Changing an antibody Fv against Dred_2155

The target is the UPF0145 protein Dred_2155 from Desulforamulus reducens.

Target sequence: MIITTTGIIEGKPIRQYFGLVNGEAIMGANVVRDIFASITDIVGGRSGAYESKLAHAREIALEEMTEQARRMGANAIVGVDLDYEVIREGMLMVSASGTAVQI

Starting Fv: VH: QVQLQQSGPRLVRPSQTLSLTCAISGDSVSSSRVVWSWIRQSPSRGLEWLGRTFYYSRWRNYYAVSVKSRITVNPDTSRNQFTLQLNSVTPEDTALYYCARDAFDEDNDEYEEYWGQGTLVTVSS VL: QSALTQPASVSGSPGQSITISCTGTSSDFEGSDDISWYQQHPDKAPKVLLYDVSKRPSGVSSRFSGSKSGNTASLTISGLQAEDQADYHCSSDTGRFARVFGGGTKLTVL

Structure prediction before any mutation:
């Protein structure tokens, strides 16, 4: 499965559009609280641990999106975007979205 | 004042489905951003989180890896409750089962977590 | 097997301070700020004492305080009282929005 933020893949024209696909992941309560502290004033271990947890949430969101596309029969996802939304204090949602296609 | 009232059988035979209900008063199961959980406690494993559900634009479910293939947590808005279903139980599923609610009150900057009274379930022939 | 390690028991005399530790694995716990502590009296459901490492919900005495350094979180109870005799549990969320608990600590007030 090829995943790209671009709307096309050069040299591989889109043959079919399957539609919107998405995936979502939630980060735990305490990690979300720290995202709204001043990041510019926090350097080192706590910022590094936060980035690792955020990376894991992105990975989960992308995996769910990819599985949805695979069930549609797609071989690529184009126009992929990641969004971040605070659901409540202590819960951050990471959302992946894109268009499932055949190339 | 939010209260959680648990109900369900206290004895379940191996291979059957364990079903428990948590009835809610003082809040709605569909309240946005409120998390509803099932936790169990046994002498051998202590406290063990099983799963959670919450509503945010749609219903979302998260389950412990150890039970993911056997568990379903279902909200029921018409009865204002949520249920635990655990399939194919064994004696190792014998435990005291709790439901719980957690939320954050942004107006008072206050975390809230309430647990039900617990239901002891024995899985035995 | 518990993902978080707590001592099985601790004891103290009234008026003393005691500390209960909660130790996790490096990747799941070291960078985590989502540590909670629960007090459980016999035949009762657990009650939240602390969340976010050190924050107290309304109604929880300031005798309960929390901290975390590296892979170890700590609950400290100052001015120990007879009613503090209970089981104490720590918990944390993993990066996959799953909660894990420690094995629990029985506090005896002598």
């Amino acid at each position: 499965m090829i995943i790209t933020t671009t709307g096309i893949i050069e040299g591989k024209p889109i043959r079919q559009y399957f539609g919107l696909v998405n995936g979502e992941a939630i980060m735990g309560a305490n990690v979300v609280r720290d995202i709204f502290a001043s990041i510019t004033d926090i350097v080192g271990g706590r910022s590094g641990a936060y980035e690792s947890k955020l990376a894991h949430a992105r990975e989960i969101a992308l995996e769910e999106m990819t599985e949805q596309a695979r069930r549609m029969g797609a071989n690529a996802i184009v126009g992929v975007d990641l969004d971040y939304e605070v659901i409540r204090e202590g819960m951050l949602m990471v959302s992946a979205s894109g268009t499932a296609v055949q190339i | 004042q939010v209260q959680l009232q648990q109900s369900g059988p206290r004895l379940v035979r191996p291979s059957q489905t364990l079903s428990l209900t948590c009835a809610i008063s003082g809040d709605s199961v569909s309240s946005s951003r409120v998390v509803w959980s099932w936790i169990r406690q046994s002498p051998s494993r202590g406290l063990e989180w099983l799963g959670r559900t919450f509503y945010y634009s749609r219903w979302r479910n998260y389950y412990a890896v150890s039970v993911k293939s056997r568990i379903t947590v279902n909200p029921d808005t018409s009865r204002n409750q949520f249920t635990l279903q655990l399939n194919s139980v064994t004696p190792e599923d014998t435990a005291l089962y709790y439901c719980a609610r957690d939320a954050f009150d942004e107006d008072n900057d206050e975390y809230e977590e309430y647990w039900g009274q617990g239901t002891l379930v024995t899985v035995s022939s | 097997q518990s993902a978080l390690t707590q001592p099985a028991s601790v004891s103290g005399s009234p008026g003393q301070s005691i500390t209960i530790s909660c130790t996790g694995t490096s990747s799941d716990f070291e960078g985590s700020d989502d540590i909670s502590w629960y007090q459980q009296h016999p035949d009762k459901a657990p009650k939240v004492l602390l969340y976010d490492v050190s924050k107290r919900p309304s109604g929880v005495s300031s005798r309960f305080s929390g901290s975390k350094s590296g892979n170890t979180a700590s609950l400290t109870i100052s001015g120990l009282q007879a009613e503090d005799q209970a089981d104490y549990h720590c918990s944390s969320d993993t990066g996959r929005f799953a909660r894990v608990f420690g094995g629990g600590t029985k506090l005896t007030v002598l």

All structures and effects on binding described here come from computational prediction, not laboratory measurement.

The first candidate is H:Y56H (H: and L: mark the binder's sequentially numbered heavy and light chains; unprefixed residues are the target's). H:Tyr56, in CDR-H2, hydrogen-bonds to Glu85 and rests against it and Ile87. The predicted call is reduced binding, so the starting design remains the running best. No reliable pose emerges, but the shorter histidine may fail to reach Glu85.

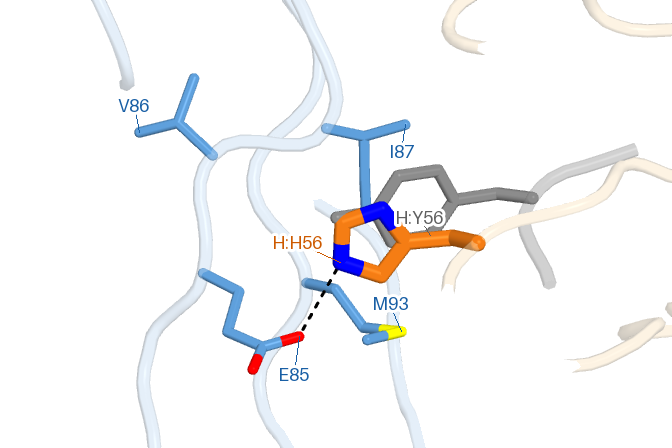
H:Y56H near Glu85, Val86, Ile87 and Met93, with the old side chain gray, the new one orange and target residues blue. Only one of the repeated predictions is pictured each time, with dashes for its possible hydrogen bonds; the text counts only contacts that most of the models share.

In H:F104D + L:S32Y + L:A98R, the original H:Phe104 lies against Glu89, L:Ser32 hydrogen-bonds to Lys53, and L:Ala98 has no lasting contact. Relative to the running best, predicted association is much weaker, and the changes are dropped. The complex is too uncertain to show why.

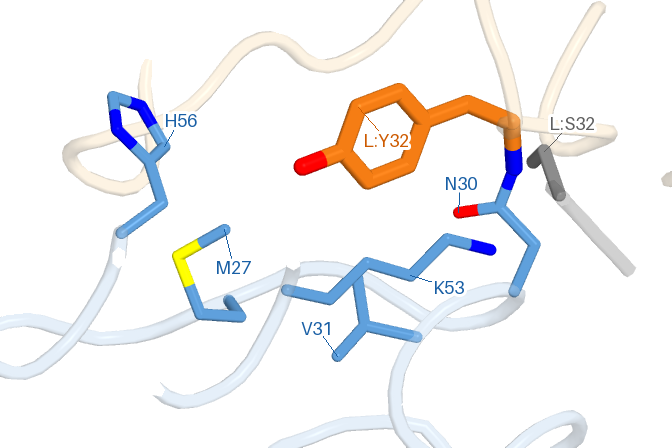
L:S32Y with Met27, Asn30, Lys53 and His56.

The binder is next changed by H:A103E + L:D33N + L:F97Q. H:Ala103 grazes Arg88, L:Asp33 forms salt bridges with Arg33 and Arg46, and L:Phe97 covers Ile26 and Met91. What follows is a large predicted impairment, so none is kept. Lost charge pairing or hydrophobic contact could contribute, though there is no dependable pose to check.

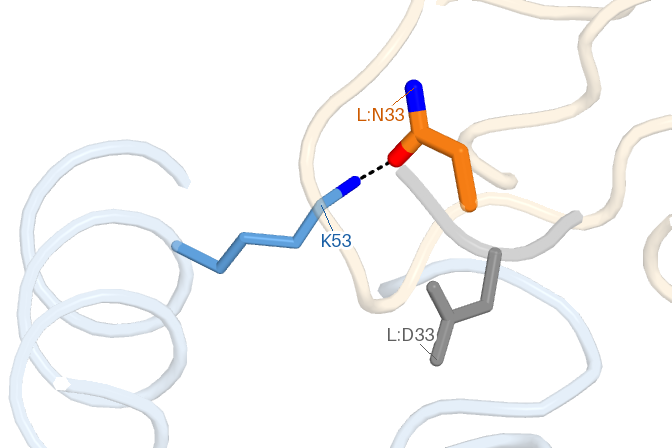
L:D33N near Lys53, with the old binder overlaid on the new pose.

H:F104D + L:K55R replaces the ring against Glu89 and a CDR-L2 lysine near the similarly charged Arg33. The prediction is reduced binding, and the pair is set aside. The pose shifts: H:Asp104 pairs with Arg88, but H:Asp102 loses its backbone hydrogen bond there and H:Val35 leaves Met91. H-chain losses may outweigh the new salt bridge, while L:Arg55 still faces Arg33.

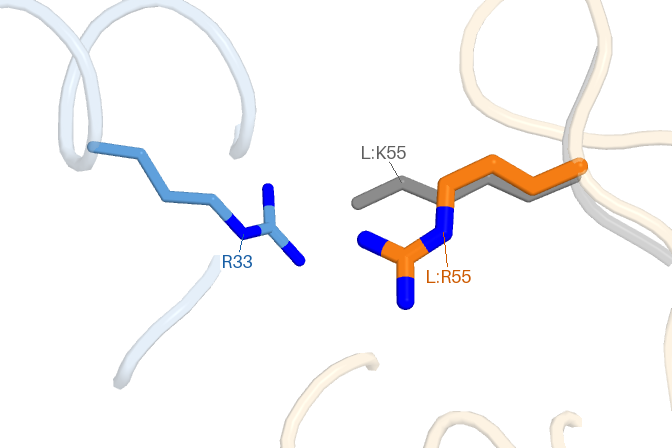
L:K55R near Arg33, with the old binder overlaid on the new pose.

L:S32Q + L:I35N + L:F97A alters the serine bonded to Lys53, an isoleucine without steady contact, and the phenylalanine on Ile26 and Met91. Modelled association weakens, and the running best stands. L:Gln32 only brushes His56, L:Asn35 stays unengaged, and L:Ala97 reaches Ile26 but not Met91. Reduced hydrophobic coverage is one plausible cause.

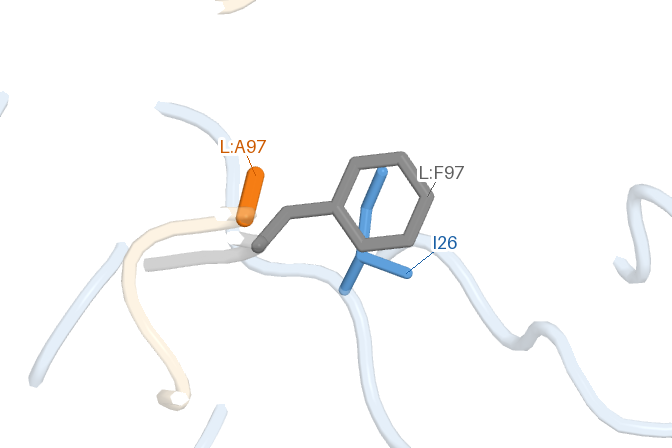
L:F97A beside Ile26, with the old binder overlaid on the new pose.

H:A103Q changes only the CDR-H3 alanine that grazes Arg88. A large impairment is predicted, so alanine stays. No trustworthy pose results, as with the earlier candidate carrying glutamate here, which suggests little tolerance for a long polar side chain.

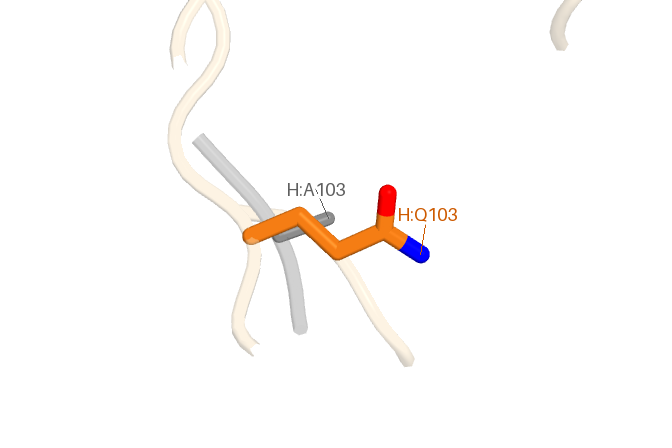
H:A103Q, with the old binder overlaid on the new pose and no target residue close enough to draw.

H:F104W + L:D33W replaces the phenylalanine on Glu89 and the CDR-L1 aspartate that pairs with Arg33 and Arg46 but sits near Asp34. The predicted call is slightly enhanced binding, making this the running best. H:Trp104 keeps the Glu89 contact, L:Trp33 meets Tyr50, and L:Asp34 gains a salt bridge with Lys53. Added aromatic surface and less repulsion may just offset the lost salt bridges, but neither change can be credited alone.

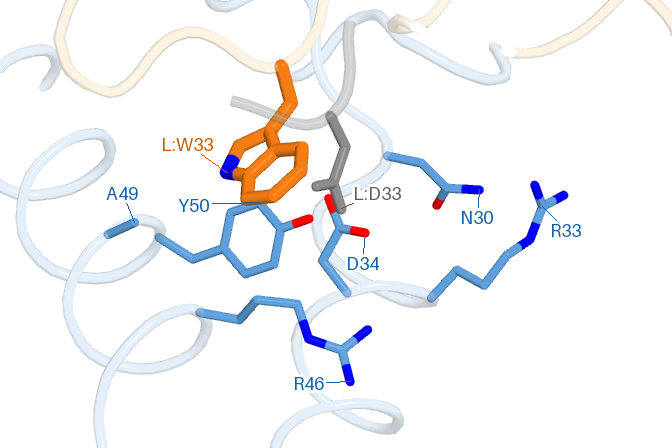
L:D33W among Arg33, Asp34, Arg46 and Tyr50.

H:R33G removes a CDR-H1 side chain that lies along Ile87 and Arg88 and hydrogen-bonds to the Ile87 backbone. The residue's own backbone bonds to Arg88. Relative to the running best, predicted association strengthens, and the change is carried forward. H:Gly33 retains only the backbone bond. Contacts alone do not explain the gain; glycine may let the loop settle more easily against the target strand.

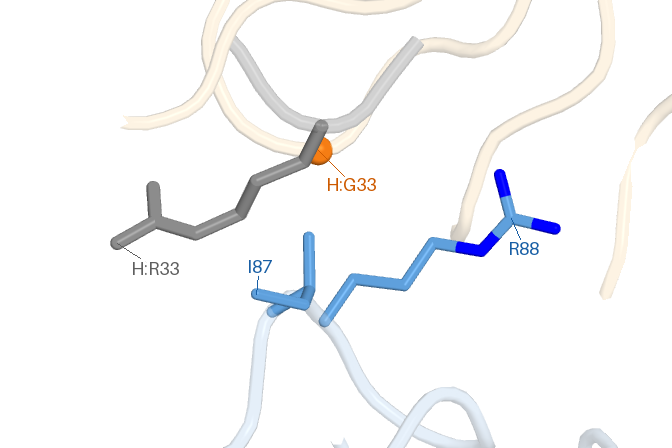
H:R33G beside Ile87 and Arg88.

The binder is then changed by H:G33E, at the glycine whose backbone holds Arg88. Predicted impairment follows, and glycine stays. H:Glu33 keeps that bond and leans on Arg88, and the light chain gains backbone bonds, but H:Tyr56 loses its hydrogen bond to Glu85. Despite the opposite charges, no salt bridge to Arg88 appears, so the added bulk may cost more than it returns.

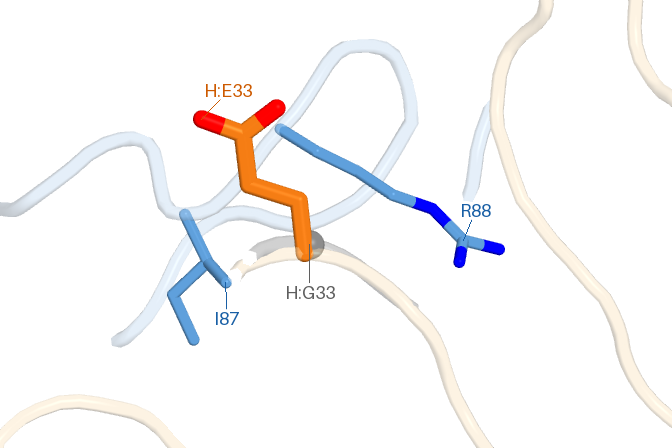
H:G33E beside Ile87 and Arg88.

H:Y56K + H:W104N + L:E30Q replaces the tyrosine on Glu85, Ile87 and Met93, the tryptophan on Glu89, and a glutamate against His56. Predicted binding falls sharply, and the set is discarded. In a shifted pose, H:Lys56 bonds to the Val86 backbone instead of Glu85, H:Asn104 bonds to Arg33 and the Glu89 backbone, and L:Gln30 skims Lys53. L:Phe97 loses Ile26 and Met91, suggesting that the new polar contacts cannot replace this hydrophobic packing.

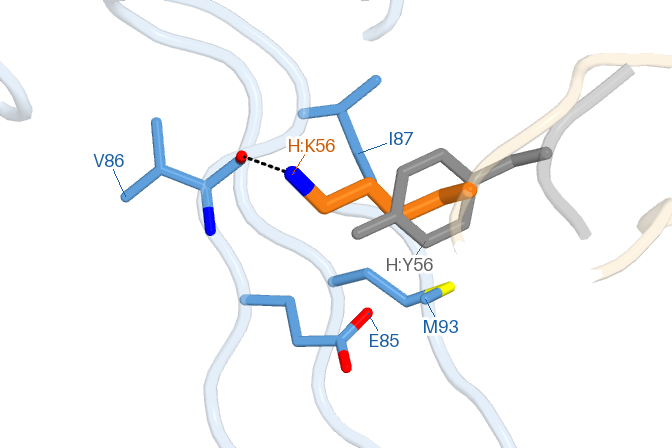
H:Y56K with Glu85, Val86, Ile87 and Met93.

L:I35V trims a CDR-L1 residue with no persistent target contact. Predicted association is essentially unaltered, so the running best keeps isoleucine. Valine also stays clear of the target, and nearby gains, such as L:Trp33 touching Ala29, apparently add little.

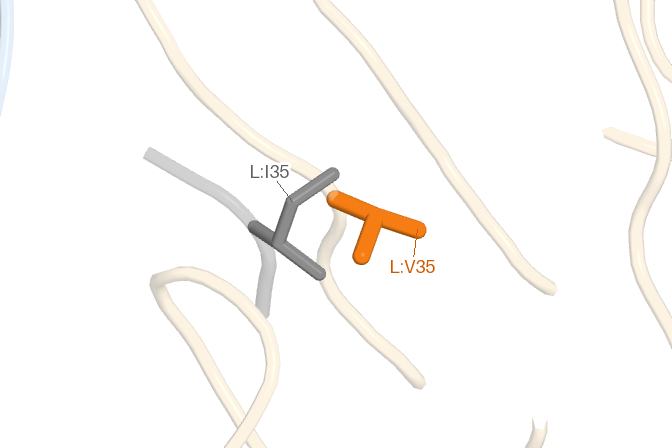
L:I35V, with no target residue close enough to draw.

L:G31Y + L:T94N + L:G95P changes residues that only brush Lys53, Ile26 and Ile60, respectively. What follows is predicted enhancement, and all three join the running best. L:Tyr31 lies against Lys53 and His56, while L:Asn94 still only grazes Ile26. L:Pro95 contacts Met27 and Ile60 and makes a backbone-to-backbone hydrogen bond with Ile26. Nearby, L:Trp33 bonds to the Ile26 backbone and L:Arg96 pairs with Glu64. Replacing the glycines may fill gaps and stiffen the loops, though the contributions cannot be separated.

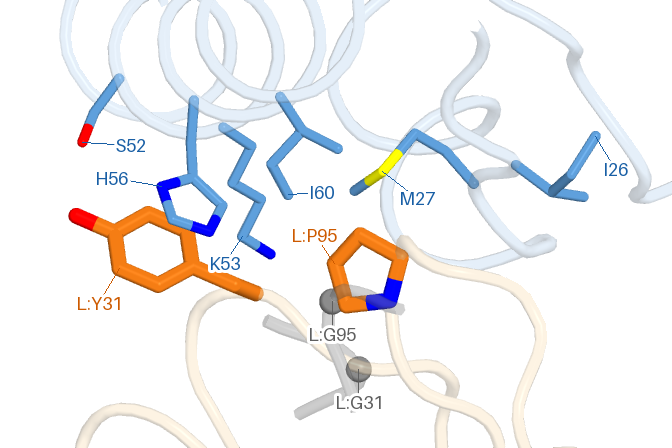
L:G95P + L:G31Y with Ile26, Met27, Lys53, His56 and Ile60.

H:Y56K + H:W104H + L:P95I exchanges the tyrosine on Glu85, Ile87 and Met93, the tryptophan on Glu89, and the proline on Ile26, Met27 and Ile60. The predicted call is greatly reduced binding, so nothing is adopted. H:Lys56 touches only Ile87, and H:His104 meets Arg88 and Glu89. L:Ile95 keeps the backbone bond but trades Ile60 for Ala57, and L:Trp33 loses its bond to Ile26. Losing tyrosine probably contributes, since replacing it alone was also unfavorable.

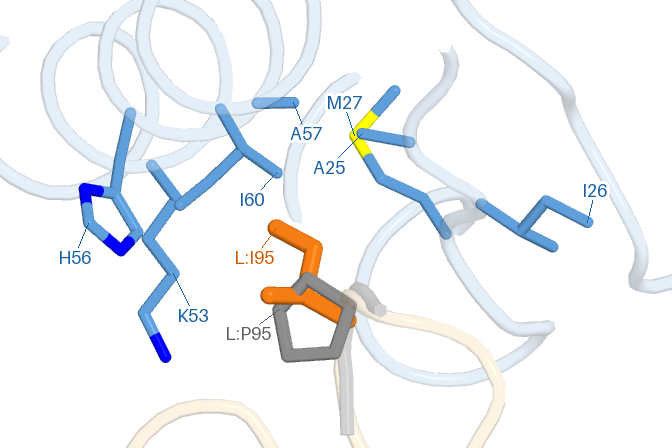
L:P95I with Ile26, Met27, Ala57 and Ile60.

In H:G33I + H:V35I + L:N94I, the glycine bonds to Arg88 through its backbone, the valine touches Met91, and the asparagine grazes Ile26. Modelled association weakens relative to the running best, which is retained. H:Ile33 adds packing against Ile87, Arg88 and Met91, H:Ile35 keeps Met91, and L:Ile94 has no steady contact. H:Tyr56, however, loses packing against Glu85 and Met93. As with H:Glu33, extra bulk may disturb the tyrosine's fit.

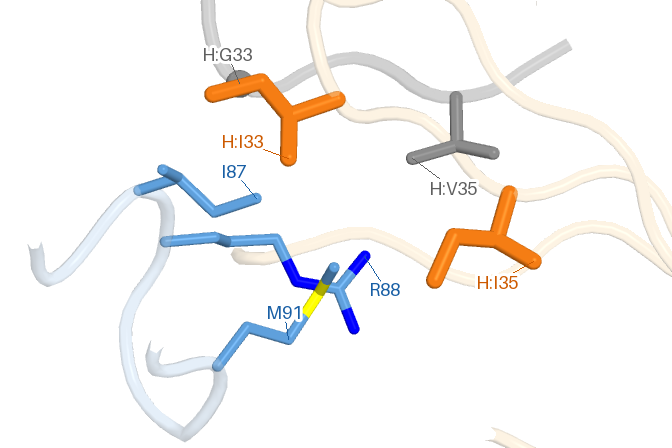
H:G33I + H:V35I with Ile87, Arg88 and Met91.

The overall best design carries H:R33G + H:F104W + L:G31Y + L:D33W + L:T94N + L:G95P. It is predicted to bind far better than the start, with moderate confidence in its interface.

Final Fv: VH: QVQLQQSGPRLVRPSQTLSLTCAISGDSVSSSGVVWSWIRQSPSRGLEWLGRTFYYSRWRNYYAVSVKSRITVNPDTSRNQFTLQLNSVTPEDTALYYCARDAWDEDNDEYEEYWGQGTLVTVSS VL: QSALTQPASVSGSPGQSITISCTGTSSDFEYSWDISWYQQHPDKAPKVLLYDVSKRPSGVSSRFSGSKSGNTASLTISGLQAEDQADYHCSSDNPRFARVFGGGTKLTVL

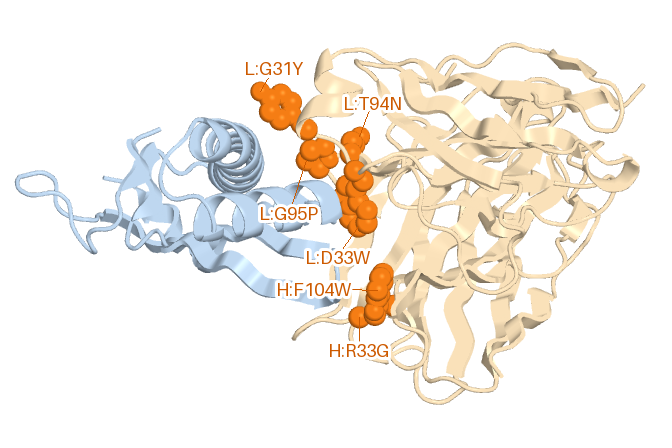
The whole final complex, with the target pale blue, the binder pale orange and side chains that differ from the start as orange spheres.

Along the target's Glu85 to Glu89 stretch, the predictions favor tyrosine at H:56 for both packing and hydrogen bonding, glycine at H:33, and a small alanine at H:103. Single changes support each of these choices. Combined changes suggest large aromatics at H:104, L:31 and L:33, proline at L:95 against Met27 and Ile60, and phenylalanine at L:97 over Ile26 and Met91.

In the final model, H:Val35, H:Phe54 and L:Trp33 also surround Met91. Complementary charges flank this hydrophobic patch: H:Arg58 and H:Arg60 pair with Glu24, H:Asp102 with Arg88, L:Asp34 and L:Asp52 with Arg33, and L:Arg96 with Glu63 and Glu64. The predictions argue against bulk at H:33, long polar side chains at H:103, and trading the interface aromatics for smaller or charged residues, even when that creates new contacts.